The target is an ArsR family transcriptional regulator.

Target sequence: METFPTPTGDEVLQMLAALGNPHRMRIVAALSEGRNYVSRLAREIGMSRPLLHMHLQRLEAAGLVTGTLELSEGGKAMKYFEVTPFVLHLTPETVADAARTLTDQDESKNETASTTKGAK

Starting minibinder sequence: SPIEEVEKILELMFDDVEEEGISEEEILKESLEFLKEYPKENGFSRDEKEDAAKVSFKVFAKYLGEEKTKEYYKKFLKVLGLEQ

Predicted starting complex, target first:
């Protein structure tokens, strides 16, 4: 009962890439306090609307937030974003396990190009 | 691609007009600032800046019509550094 599904290495990479930005971490924190629409969220966190859209798109692509259209009584749709629940346990062991399932390695051919990536 | 991202972000800005009642003037102002900074931060080539101008025209014309967008196109070129 305490065991959760373990993400694949590709999923771990995608989640880490999406969360590896201070703006996106702050967006997740703000949405954890309640769902919100773009203009209000932008105002609350002090971010421009186009940058917020960019970050929300990247978070949504990683499955960390979800945008849902909701209709008002007037029939006008408004999009709300909320956190999609997630858990990521990171230890040297879980990272090593995840690494064994990676599928997108771009080092198969070009040895000189791999020197910047292959470290630990 | 970066050009596809520019196009998508600008389209989302117009969704804000319809969904949240944001003024078209505000959308233009914010879009110009975005077009000024995002290509610079991402090292757009001249060809990519030209493509960004084209997709910006396409998106704005879709929502505002070509005649009104022609008035804004010089501003797109200016913030992208494509105008003498």
């Amino acid at each position: 009962m305490e065991t959760f599904p373990t993400p694949t290495g590709d999923e771990v990479l995608q989640m880490l890439a999406a969360l590896g930005n201070p703006h996106r971490m702050r967006i997740v924190a703000a949405l954890s306090e309640g769902r919100n629409y773009v203009s209000r969220l932008a105002r609350e966190i002090g971010m421009s609307r186009p940058l917020l859209h960019m970050h929300l798109q990247r978070l949504e692509a990683a499955g960390l937030v979800t945008g849902t259209l909701e209709l008002s009584e007037g029939g006008k749709a408004m999009k709300y974003f909320e956190v999609t629940p997630f858990v990521l346990h990171l230890t040297p062991e879980t990272v090593a396990d995840a690494a064994r399932t990676l599928t997108d390695q771009d080092e198969s051919k070009n040895e000189t190009a791999s020197t910047t990536k292959g470290a630990k | 691609s970066p050009i596809e991202e520019v196009e998508k972000i600008l389209e989302l800005m117009f969704d804000d007009v319809e969904e949240e009642g944001i003024s078209e003037e505000e959308i233009l102002k914010e879009s110009l600032e975005f077009l000024k900074e995002y290509p610079k931060e991402n090292g757009f080539s001249r060809d990519e800046k030209e493509d960004a101008a084209k997709v910006s025209f396409k998106v704005f014309a879709k929502y505002l019509g070509e005649e009104k967008t022609k008035e804004y196109y010089k501003k797109f070129l200016k913030v992208l550094g494509l105008e003498q």

All structures and outcomes here are computed predictions, with no experimental check behind them.

When it comes to the binder mutation F34->P, predicted binding gets much worse than in the starting design. F34, in the binder's second helix, rests against target P50, and with proline there the binder has no reliable placement. Proline removes the aromatic ring and tends to break helices, so either effect could be responsible. The starting design remains the current lead.

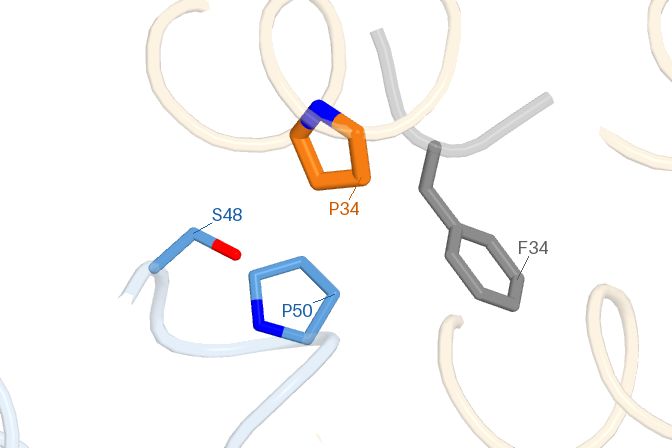
F34->P near target S48 and P50, with the old side chain in gray, the new one in orange and target residues in blue. Here and below, any dashes link polar atoms that lie close in one sampled model; the text follows the consensus of the predictions, so the two can differ.

Note on F34->L: predicted binding goes down. Leucine still meets target P50, and binder E30 picks up a contact with that proline too. A smaller hydrophobic side chain thus preserves the docking, but probably covers this surface less well than a flat aromatic ring.

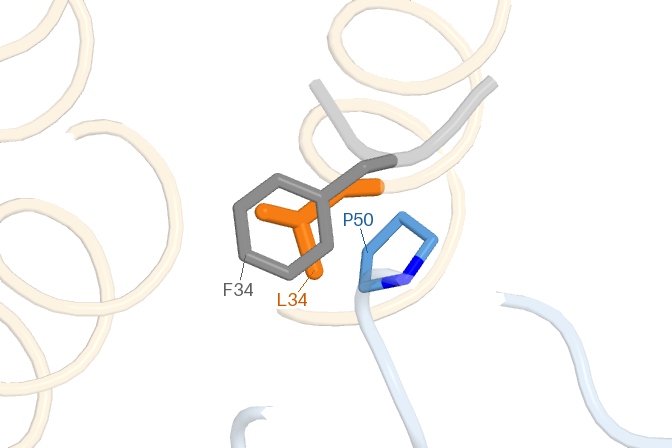
F34->L beside target P50.

Variant E20->Q is predicted to be strongly affinity-lowering. E20, in the binder's first helix, lies against target Y37 and S39, hydrogen-bonding to S39 and to the backbone of V38 and S39. Glutamine is about the same size, yet yields no dependable complex. The site may need a carboxylate, which accepts hydrogen bonds more strongly than a neutral amide.

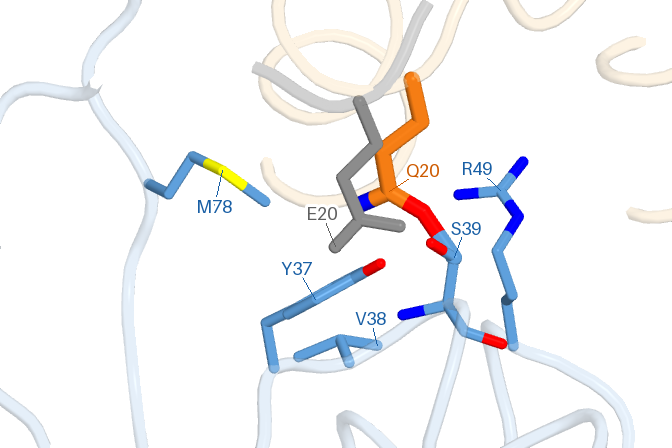
E20->Q with target Y37, V38, S39, R49 and M78.

With E33->D, modelled binding to the target gets better. Neither residue makes a lasting target contact from this spot in the second helix, so the contacts do not explain the gain. The variant becomes the current lead.

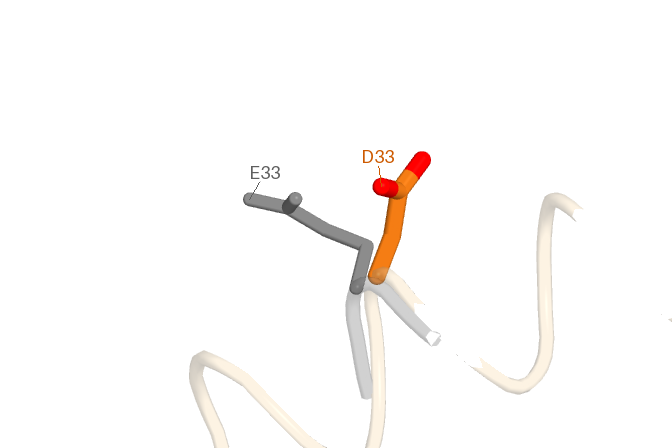
E33->D, with no target residue near enough to draw.

Note on D16->E: predicted binding goes down sharply. From the first helix, D16 forms a salt bridge with target R49 and a hydrogen bond to target H53. Glutamate keeps the charge, but the docking becomes uncertain, suggesting that the extra methylene does not fit the current lead's geometry.

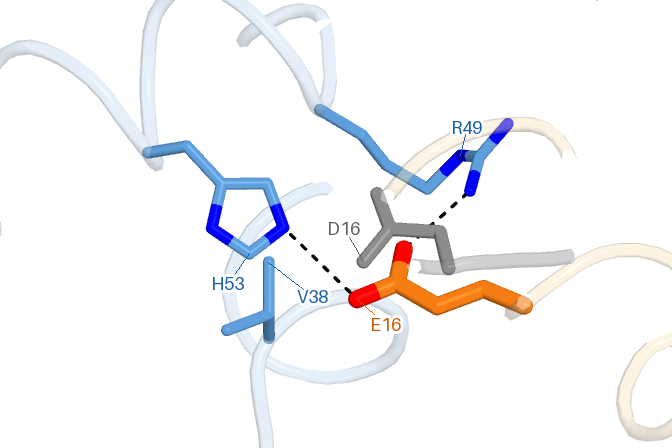
D16->E with target V38, R49 and H53.

Variant D16->E + V17->G + S31->G is predicted to be strongly affinity-enhancing. The binder shifts on the target, and E16 makes the salt bridge to target R49 while hydrogen-bonding to and leaning on target H53. Binder V17 has no steady contact and its replacement only grazes R49; position 31, in the second helix, stays off the target either way.

Elsewhere, binder I9 reaches target Q57, binder E30 reaches target S48, and binder M13 trades its packing against target R49 for a backbone hydrogen bond. Binder E5 and L12 lose their packing against target M54 and Q57, respectively. Since D16->E alone fares badly, one or both glycines probably let the helices settle in a way that accommodates glutamate. All three mutations pass into the current lead.

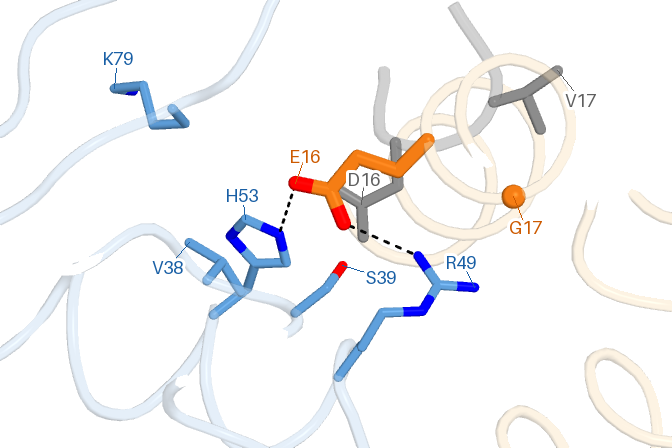
D16->E + V17->G with target V38, S39, R49, H53 and K79.

Now, when it comes to E20->W + I22->F + D33->K, predicted binding gets much worse. In the current lead, binder E20 hydrogen-bonds to target S39, the binder's loop residue I22 sits against target R49, and binder D33 now hydrogen-bonds to target S48. The variant finds no convincing docking. Lost hydrogen bonds, added bulk and a positive charge near R49 are all plausible causes that cannot be separated here.

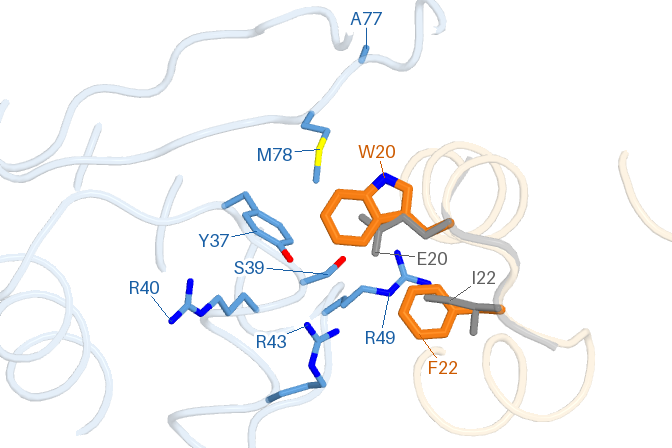
E20->W + I22->F laid onto the earlier design's pose, with target residues including Y37, S39, R49 and M78.

Note on E16->D: computed binding goes down steeply. Aspartate keeps the salt bridge to target R49 but gives up target H53 and bonds to target S39 instead. Binder E20 loses its own bond to S39, while binder E18 moves against target Y37, S39 and M78. This reversal shows that E16 matters once the glycines are present, so the preferred length of the acid appears to depend on how the binder sits.

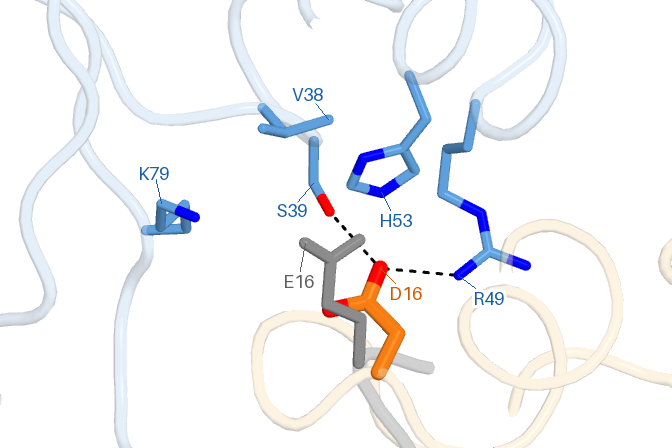
E16->D with target residues including S39, R49 and H53.

Variant E30->M is modelled as strongly affinity-lowering. E30, in the second helix, lies across target S48, R49 and P50 and forms a salt bridge with R49. With methionine, no trustworthy complex emerges. A side chain of similar reach apparently cannot stand in for the negative charge.

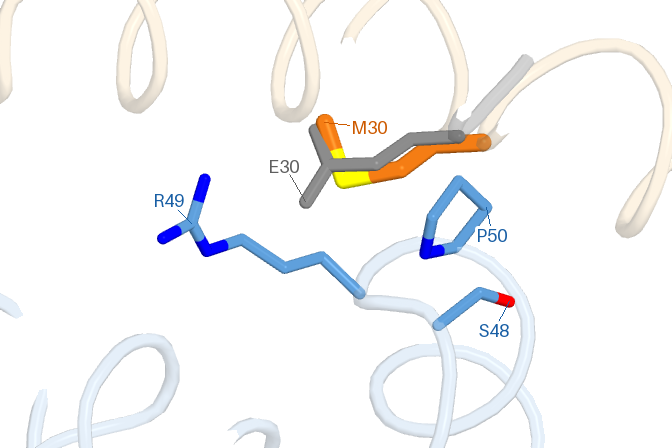
E30->M with target S48, R49 and P50.

For E16->Y + G17->Y + F34->L, expected binding gets much worse. The mutations remove the acid that links target R49 and H53, put a large ring where glycine skims R49, and shrink the side chain covering target P50 and L51. The binder's placement becomes unreliable. F34->L is unfavorable alone in the starting design, but its share of this loss is unknown.

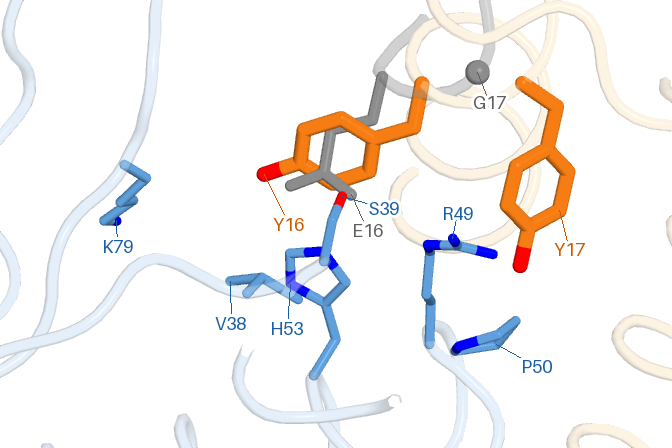
E16->Y + G17->Y with target residues including R49, P50 and H53.

Note on E5->D: predicted binding goes down a long way. E5, early in the first helix, forms a salt bridge with target R58, whereas aspartate holds no steady contact, probably because it is too short. Binder E41 also loses its packing against target H55.

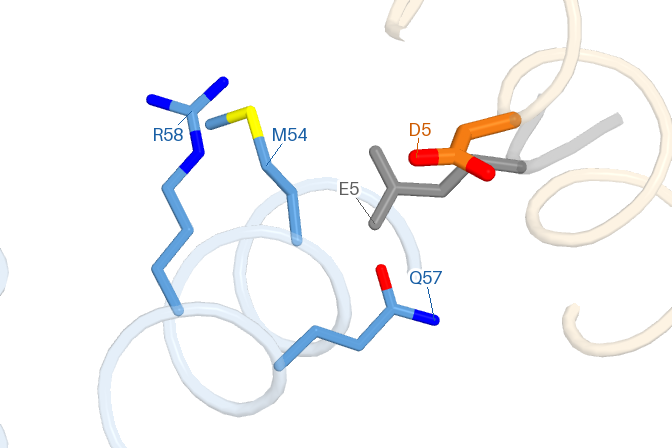
E5->D with target M54, Q57 and R58.

Variant I27->N is predicted to be affinity-enhancing. I27, in the second helix, only brushes target R49, while asparagine hydrogen-bonds to it. An amide likely suits the arginine's polar end better than a hydrocarbon does. Binder E19 also gains a hydrogen bond to the backbone of target A77. N27 is carried forward in the current lead.

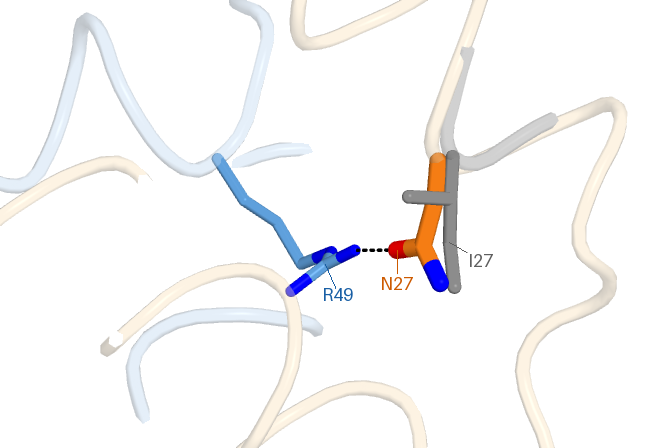
I27->N beside target R49.

When it comes to E5->D on this updated lead, predicted binding gets worse. The salt bridge to target R58 disappears again, and binder E19 comes away from target K76. The penalty is smaller this time, but both backgrounds point to a need for glutamate's reach.

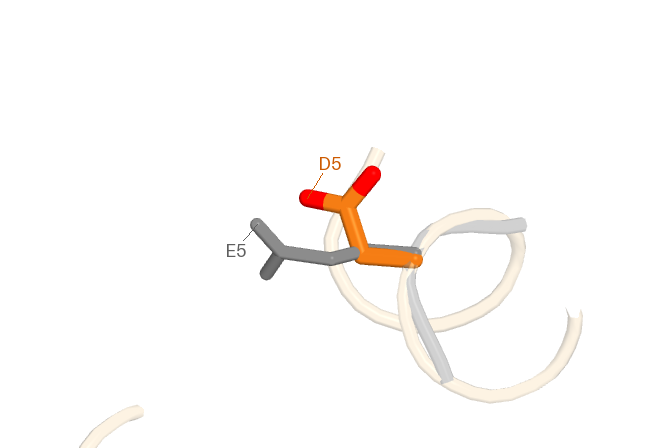
E5->D, with the old binder laid onto the new pose and no target residue near enough to draw.

Note on E41->W: modelled binding goes down sharply. E41, in the second helix, hydrogen-bonds to target N21 and rests on target M54 and H55; tryptophan keeps no stable contact. Binder I9 gains contact with target H53, and binder F34 and P39 with target M54. However, binder L12 leaves H53, binder E19 leaves target K76, and binder D33 loses its bond to target S48. The large ring seems unable to use this partly polar site, and the rearranged packing does not compensate.

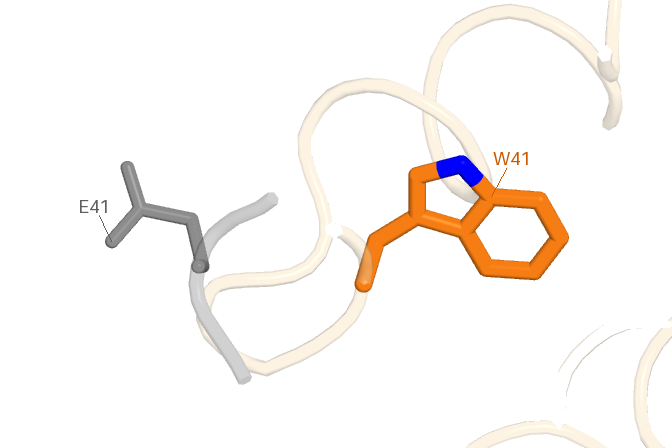
E41->W, with the old binder overlaid on the new pose and no target residue close enough to show.

Variant E20->N is computed to be affinity-lowering. In the current lead, E20 hydrogen-bonds to target S39 and touches target M78. Asparagine does neither, and neighboring binder E19 loses its hold on target K76 and A77. Together with E20->Q, this suggests that a neutral amide of either length is a poor substitute for glutamate.

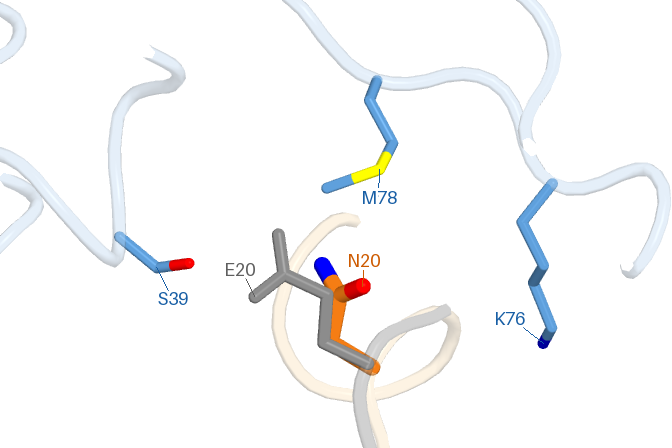
E20->N with target S39, K76 and M78.

With E30->P + F34->W + N42->S, predicted binding gets much worse. All three sit in the second helix, where E30 pairs with target R49 and bonds to its backbone, F34 covers target P50 and L51, and N42 hydrogen-bonds to target R58. The variant has no credible docked position. A proline replacing a charged anchor could be enough, but no mutation is isolated here.

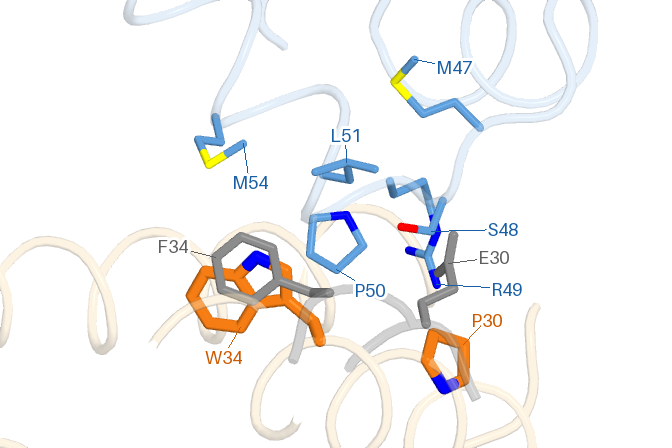
E30->P + F34->W with target residues including S48, R49, P50 and L51.

The best design overall is the lead established by I27->N. It carries D16->E + V17->G + I27->N + S31->G + E33->D, has a confidently modelled interface, and is predicted to bind far better than the start.

Final sequence: SPIEEVEKILELMFDEGEEEGISEEENLKEGLDFLKEYPKENGFSRDEKEDAAKVSFKVFAKYLGEEKTKEYYKKFLKVLGLEQ

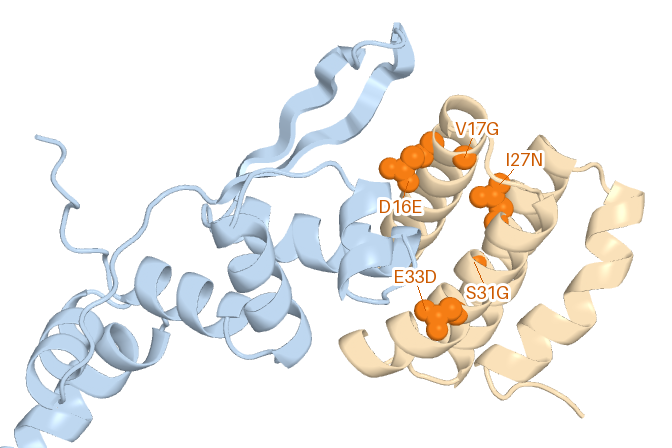
The whole final complex, with the target in pale blue, the binder in pale orange and side chains that differ from the start as orange spheres.

The predictions favor a binder that surrounds target R49 with acidic and polar partners: glutamates at binder positions 16 and 30 and asparagine at 27, supported by the M13 backbone and I22. Binder E16 also engages target H53, but is favored only in the background containing G17 and G31. Further binder glutamates are preferred at 5 for target R58, at 20 for target S39, and at 41 for target N21, M54 and H55. Aspartate is favored at binder position 33, which bonds to target S48 in the final complex.

The nonpolar patch of target P50, L51 and M54 is covered by binder I9, M13, F34 and Y38, with phenylalanine preferred over leucine at 34. The predictions argue against neutralizing the anchoring acids, shortening E5, placing proline in the second helix, or putting bulky aromatics at the polar contact positions.